Mutating a minibinder against a bacterial pyrophosphokinase

The target is 2-amino-4-hydroxy-6-hydroxymethyldihydropteridine pyrophosphokinase from Gammaproteobacteria.

Target sequence: MTGFFVDVWVSIGSNLASEIGPPEEIISLAVTELKCLSRSGFEVSSLFWSAPIDCRPDCPDFLNAMVRMDVEDRIRPESFLKSLQAVEKQFGRVRGTLRNAARTLDLDLICWGRLIRNSPNLLLPHPRAHKRAFVLVPMVEIDPKFRLPGFDQSIGEQLASLSGDTRLERLTL

Starting binder sequence: GRILQIHIFPTAGDPFLVVLADFERKEATVFLYNPKTKKVKKAKMPLEEFKKKLKKFKEERGKNPEKVFEKAKDVKEFKIKN

Computed backbone of the complex, before any changes:
């Protein structure tokens, strides 16, 4: 074992402006907080607009990105999840009490190295990642041959096999 | 895509420079973010003005990111909530 780092993927989403600015500004600043949690490797995808799937009928489109980052392997994934939740809180203002409401910042832990976890408070890899174009498109931009733990197909192959409209609109160059 | 996103991550502990350059609007939004204090300095400026300031920033080897905001109009300062 030569590495002291675990390979971590974090999905970023926003569809609600704040006093910081619109979603693209919120995400761009949130990336700096994730950089502070990283060691060594850190890669950020382009920003992509995507249609909301499980939101109220008038929910704005989401802006999504992906971060692939190295984290010290002594850090527990549950502790890292708490750090992500703290970042969400720092950037977020809760609007209303309805589920699937617009969010200033959503951070989702997608992968923690090759760990497969099925506990009540932590499911790894994220159980719906392979079904979500807004997760797969930015992941494929970073590494199309990556395989989610527990899957034989690459994320590029998984993206190609999704049914329905999977196109996202790239905002950034 | 119409926006160039730039993150400049300096040596640990220094503020980060974040830029969104919008080629359709010909405008740059620039942030100087201190992750220790959570303080943000934000300005919007014409893209050509930003290009000149970026050139000077690179010539100074990235040492003085706050100079990007010199004589900038409509500078906003705020703190990200904890």
């Amino acid at each position: 074992m030569t590495g002291f780092f675990v390979d971590v993927w974090v999905s970023i989403g926003s569809n609600l402006a704040s006093e910081i600015g619109p979603p693209e500004e919120i995400i761009s600043l949130a990336v700096t907080e994730l950089k502070c949690l990283s060691r060594s490797g850190f890669e950020v995808s382009s920003l992509f607009w995507s249609a909301p799937i499980d939101c109220r009928p008038d929910c704005p489109d989401f802006l999504n990105a992906m971060v692939r980052m190295d984290v010290e392997d002594r850090i527990r994934p549950e502790s890292f999840l708490k750090s992500l939740q703290a970042v969400e809180k720092q950037f977020g203002r809760v609007r209303g009490t309805l589920r699937n409401a617009a969010r200033t910042l959503d951070l989702d832990l997608i992968c923690w190295g090759r760990l497969i976890r099925n506990s009540p408070n932590l499911l790894l890899p994220h159980p719906r990642a392979h079904k979500r174009a807004f997760v797969l498109v930015p992941m494929v931009e970073i590494d199309p041959k990556f395989r989610l733990p527990g899957f034989d197909q690459s994320i590029g192959e998984q993206l190609a096999s999704l049914s329905g409209d999977t196109r996202l609109e790239r905002l950034t160059l | 895509g119409r926006i160039l996103q730039i993150h400049i991550f300096p040596t640990a502990g220094d503020p980060f420079l974040v830029v969104l350059a919008d080629f359709e609007r010909k405008e740059a939004t620039v942030f100087l973010y201190n992750p220790k204090t959570k303080k943000v300095k934000k300005a919007k400026m014409p893209l050509e003005e930003f290009k000149k300031k970026l050139k000077k920033f690179k010539e100074e080897r990235g040492k003085n990111p706050e100079k990007v905001f010199e004589k900038a109009k409509d500078v906003k300062e705020f703190k990200i909530k904890n």

All structures and changes in binding described here are computed, and none is confirmed by measurement.

The first candidate carries K56E, at a binder helix position with no steady target contact. It shows essentially unchanged predicted binding and is not kept. The glutamate also finds no partner, which probably explains why reversing the charge matters so little.

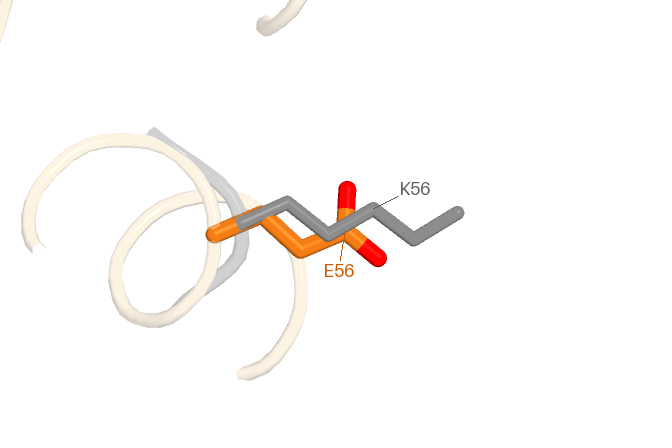
K56E, with the old side chain gray and the new orange; target residues, blue elsewhere, are too distant to appear. Dashes in these pictures mark polar contacts in a single prediction; the description keeps to bonds found in a majority of the models.

K38H/I80H replaces a fourth-strand lysine that forms a salt bridge with target E33 and a loop isoleucine resting against target Q90 and F91. Following these mutations, the target is expected to be bound far worse than by the running best. No reliable pose emerges. Histidine is mostly uncharged and more polar than isoleucine, so either contact could suffer.

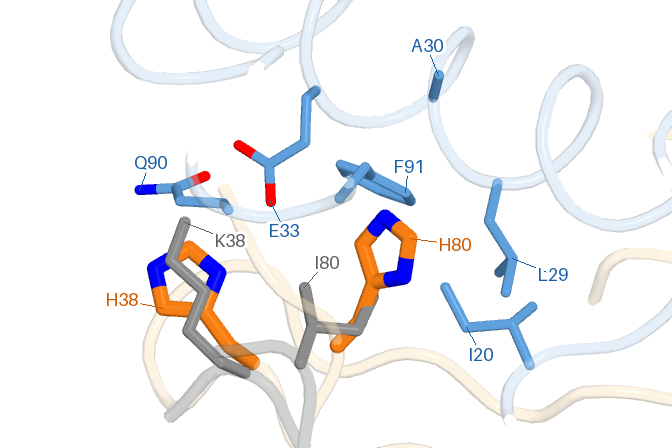
K38H/I80H laid onto the earlier pose, near target E33, Q90 and F91.

V18N alters a second-strand valine lying against target S28. This candidate is modelled as a much worse binder than the running best. The asparagine hydrogen bonds to target S28 and T32, but binder I3 loses its backbone bonds to target L171 and L173. The new bonds may not repay the cost of stripping water from an amide.

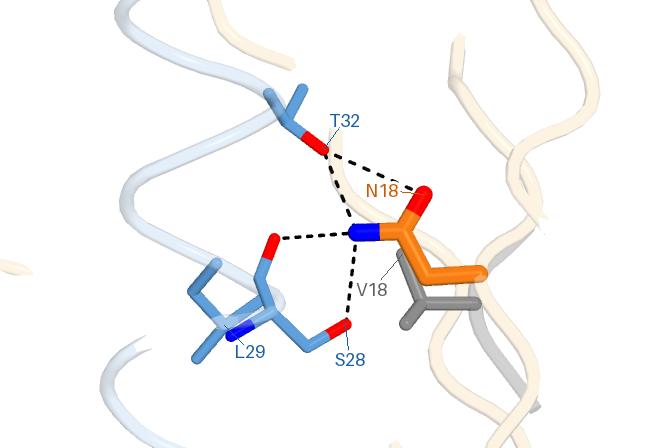
V18N beside target S28, L29 and T32.

F16E removes a second-strand ring that covers target T32, K35 and C36. The predicted result is a large loss in binding relative to the running best. Glutamate reaches only target T32, with a hydrogen bond, and binder F9 leaves target T32 and F42. A charged group seems a poor substitute for nonpolar cover on this helix.

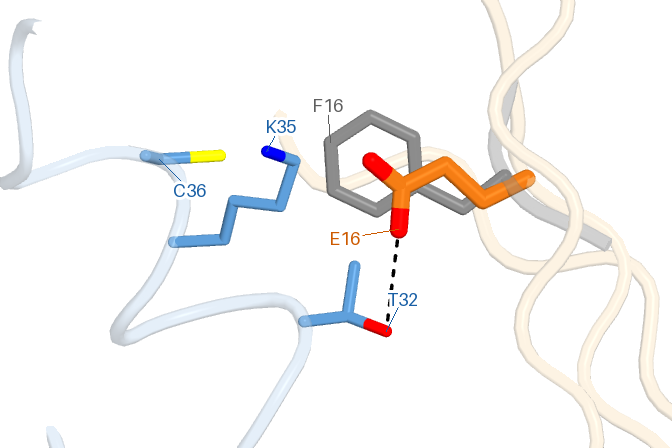
F16E beside target T32, K35 and C36.

Y33K replaces a third-strand tyrosine that touches target L29, T32 and E33 and hydrogen bonds to the last. The prediction is a far better binder, and it becomes the running best. The lysine hydrogen bonds to target T32 and forms a salt bridge with target E33. The pose also shifts: binder R2 and I3 give up their backbone bonds to target L171, R2 pairs with target E24, and binder L4 bonds backbone to backbone with target L47. The gain may owe as much to this rearrangement as to the added charge.

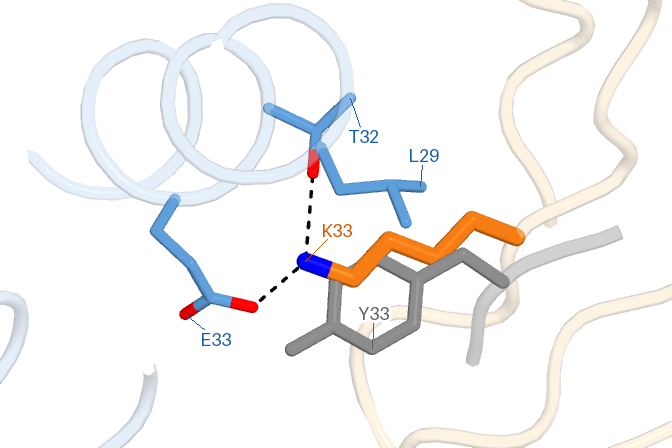
Y33K beside target L29, T32 and E33.

G1Q adds a side chain to the binder's first residue, which has no lasting target contact. The mutation merits a look because it sharply impairs predicted binding. A backbone hydrogen bond forms with target W49, but the pose moves, separating binder R2 from target E24 and binder L4 from target L47. Those losses plausibly outweigh the new bond.

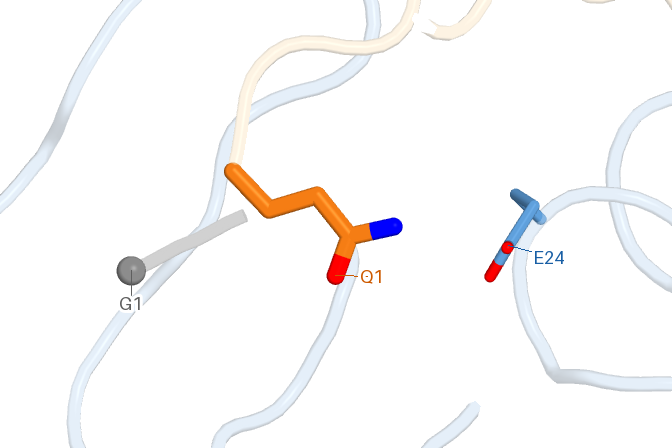
G1Q near target E24, with the old binder laid onto the new pose.

Q5W replaces a first-strand glutamine that touches target R170 and hydrogen bonds to target S46 and the L171 backbone. The variant shows greatly reduced predicted binding. It cannot be placed with confidence, perhaps because tryptophan is too bulky here and cannot reproduce the amide's bonding.

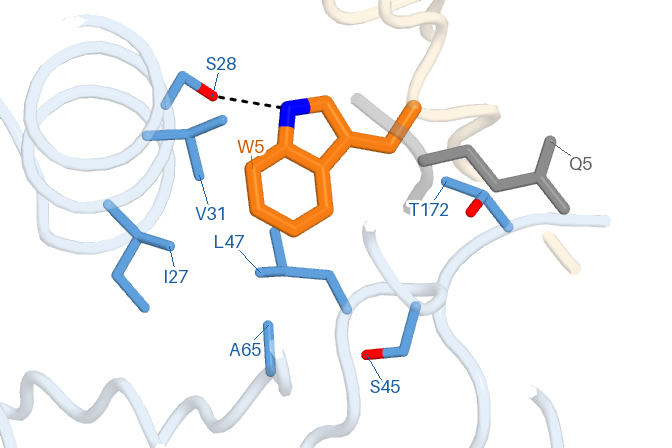
Q5W amid target I27, S28, V31, L47 and T172.

A21L/K81R changes a second-strand alanine that grazes target L173 and a loop lysine that grazes target Q90. After these mutations, the target is expected to be bound much more weakly. Neither new residue holds a contact, and in the shifted pose binder L4 loses its backbone bond to target L47. The contacts do not reveal which mutation is responsible.

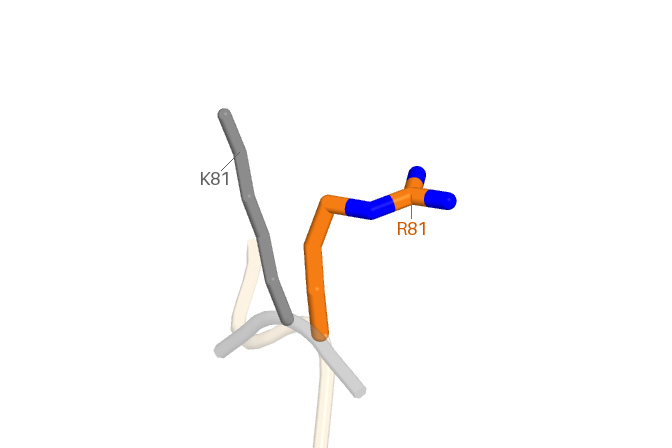
K81R, with the old binder laid onto the new pose and no target residue close enough to draw.

F16Y adds a hydroxyl to the second-strand ring, which in the running best sits against target K35 and C36. The variant is a far worse binder by prediction. Tyrosine touches target T32 and K35 but not C36, and the binder shifts, losing its links from R2 to target E24 and from L4 to target L47. As with glutamate, added polarity may be unwelcome.

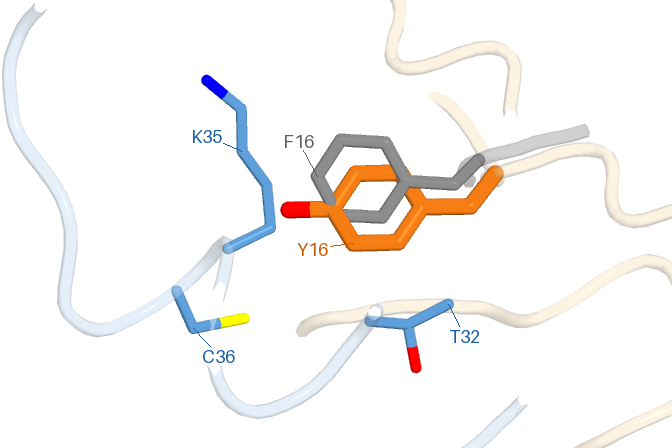
F16Y beside target T32, K35 and C36.

F16W enlarges the same ring next to target K35 and C36. The computed result is a loss in binding, though milder than with tyrosine. Tryptophan covers target T32, K35 and C36, but binder I3 returns to target L171 and L173, and the same R2 and L4 links break. The site appears to favor a nonpolar ring of phenylalanine's size.

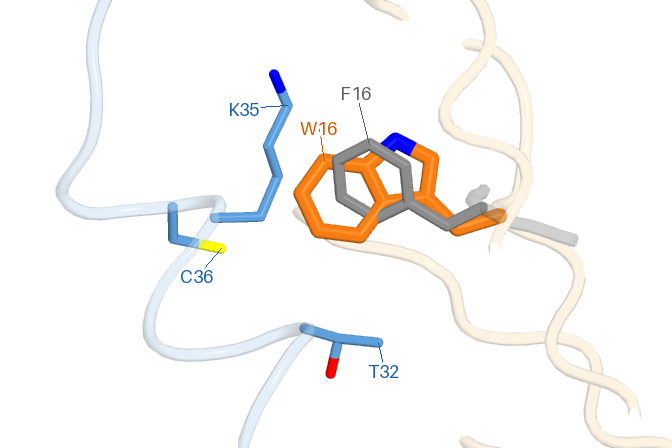
F16W beside target T32, K35 and C36.

R2I/L20S removes the loop arginine paired with target E24 and a second-strand leucine lying on target E24 and E25. The prediction is a much poorer binder than the running best. It adopts a different pose, with isoleucine only brushing target E141, R170 and L171, and serine target L47 and F48. Lost charge pairing, lost packing or both could be the cause.

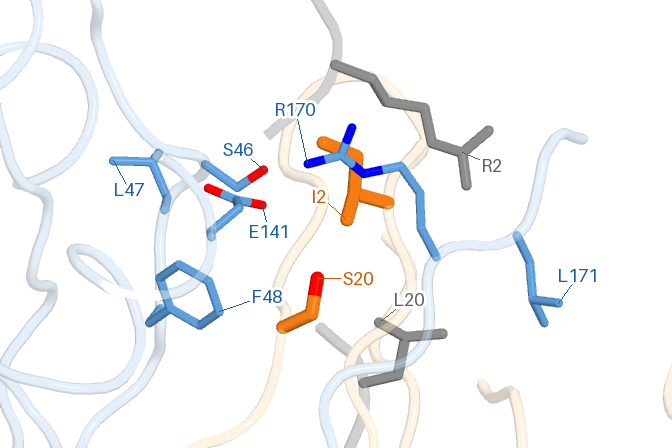
R2I/L20S near target L47, F48, E141, R170 and L171, with the old binder laid onto the new pose.

I6E/F31R changes a first-strand isoleucine contacting target I27, S28 and L47 and a third-strand phenylalanine contacting target E25 and L29. The pair deserves attention because it severely weakens predicted binding. No dependable pose is found. Both mutations put charge where nonpolar side chains were packed, which is probably costly, but their effects cannot be separated.

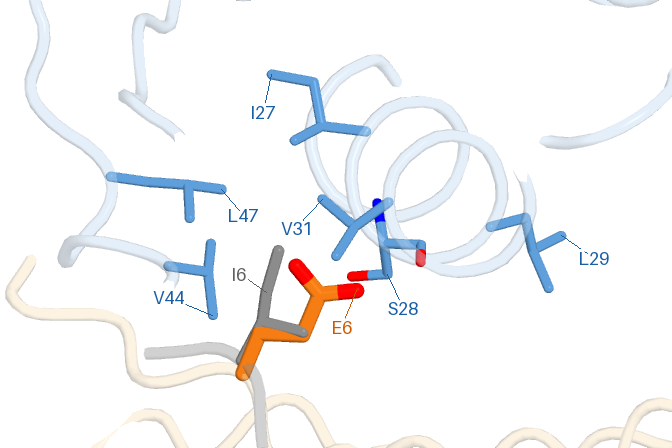
I6E laid onto the earlier pose, near target I27, S28 and L47.

K33Y/K53E restores tyrosine in place of the lysine bonded to target T32 and E33, and reverses the charge of a helix residue with no steady target contact. This candidate shows improved predicted binding and becomes the running best. Tyrosine again spans target L29, T32 and E33, hydrogen bonding to E33, while binder F78 and I80 gain contact with target I20. Binder E53 has no stable partner. Since leaving tyrosine and returning to it both accompany gains, the local contacts establish no simple preference at binder position 33.

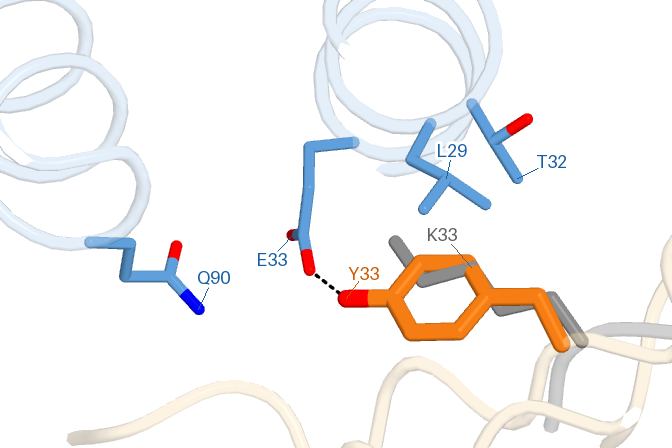
K33Y beside target L29, T32, E33 and Q90.

F31L/I80T shrinks the third-strand ring on target E25, S28 and L29 and the loop isoleucine on target I20, L29, Q90 and F91. With these mutations, the target is expected to be bound far less well. Leucine no longer reaches target S28, and threonine loses target L29 while hydrogen bonding to target Q90. Binder L4 also loses its backbone bond to target L47. Thinner packing at either site may be to blame.

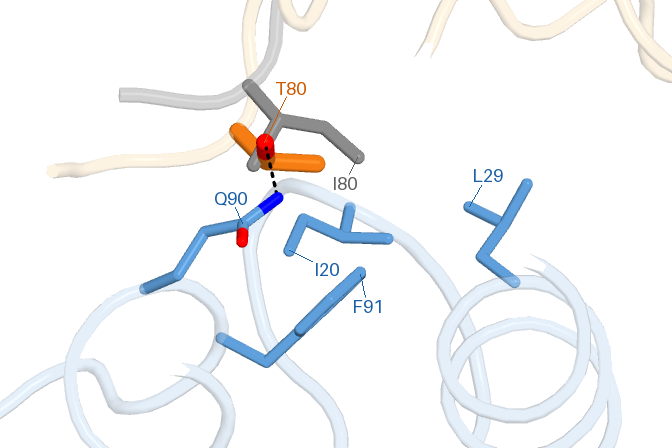
I80T among target I20, L29, Q90 and F91.

R2L changes only the loop arginine that pairs with target E24. The variant is modelled as a far weaker binder than the running best. Leucine settles against target L173 instead, and binder Q5 stops packing against target S46. Together with the earlier isoleucine variant, this suggests that nonpolar contact cannot replace the salt bridge.

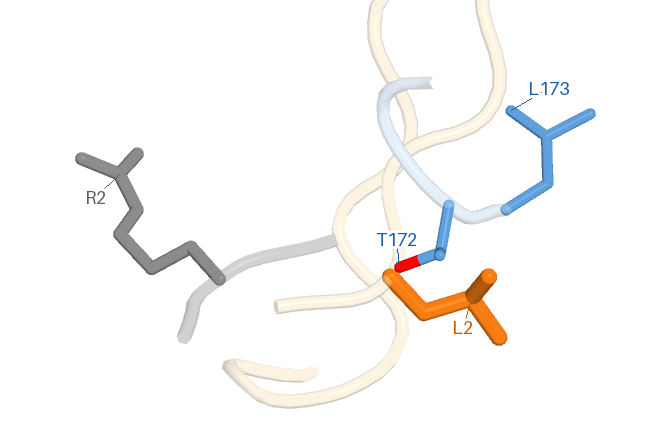
R2L near target T172 and L173, with the old binder laid onto the new pose.

I3Y/V19F alters a loop isoleucine without a steady contact and a second-strand valine touching target L173. The computed outcome is a large loss in binding. Tyrosine hydrogen bonds to target E24 and pairs its backbone with target L171 and L173, while phenylalanine holds no contact. Binder L4 leaves target L47, so the shift toward the starting arrangement may cost more than the new bonds supply.

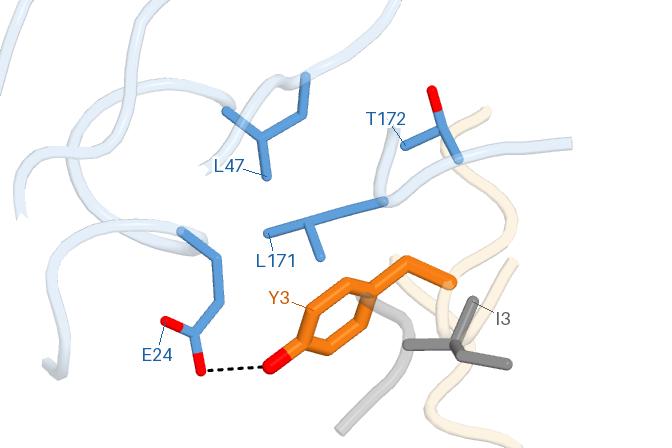
I3Y near target E24, L47, L171 and T172, with the old binder laid onto the new pose.

F23R replaces a loop phenylalanine resting on target L171 and L173. The candidate is predicted to be on par with the running best and is not kept. Arginine makes no lasting contact, which suggests that the ring contributes little.

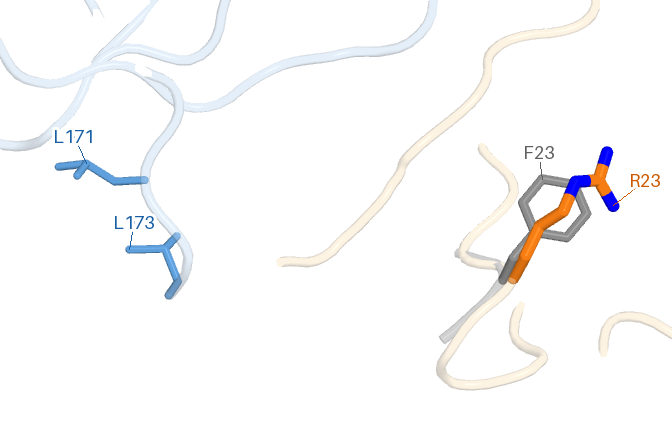
F23R near target L171 and L173.

The best design overall is the K33Y/K53E candidate: GRILQIHIFPTAGDPFLVVLADFERKEATVFLYNPKTKKVKKAKMPLEEFKKELKKFKEERGKNPEKVFEKAKDVKEFKIKN

It is predicted to bind far better than the starting design, in a confidently modelled pose. Because binder position 33 has reverted, the only net mutation is K53E. That residue has no steady target contact, so direct interactions explain neither the gain nor the changed pose, and both deserve caution.

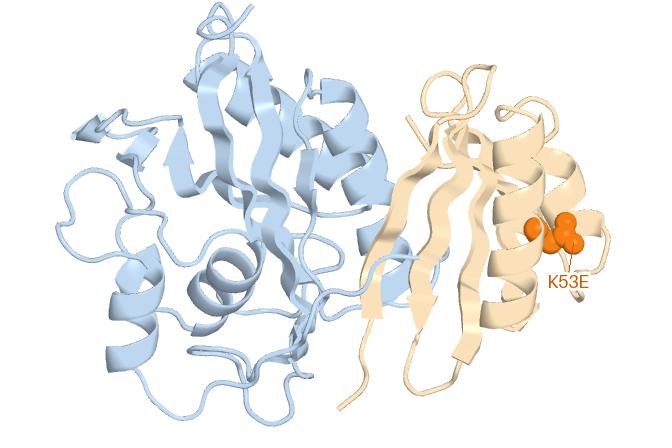
The final complex, with the target pale blue, the binder pale orange and the K53E side chain as orange spheres.

The predictions favor a binder whose strands cover the target helix from E24 to C36 with nonpolar side chains: binder I6, V18, L20 and F31, and above its tested alternatives, F16. Binder I80 extends this packing to target I20, L29, Q90 and F91. Of these, only positions 16 and 18 are tested alone. Target E33 is met by binder K38 and by a hydrogen bond donor at position 33, either tyrosine or lysine.

Near the binder's N-terminus, the predictions favor a positive R2 facing target E24, the L4 backbone paired with target L47, and the Q5 amide bonded near target S46 and L171. Binder positions 23 and 56 tolerate the substitutions tried. The changes to avoid are polar or smaller residues at the main packing sites, extra bulk at binder positions 5 and 16, and new contacts gained at the expense of the pairing with target E24 and L47.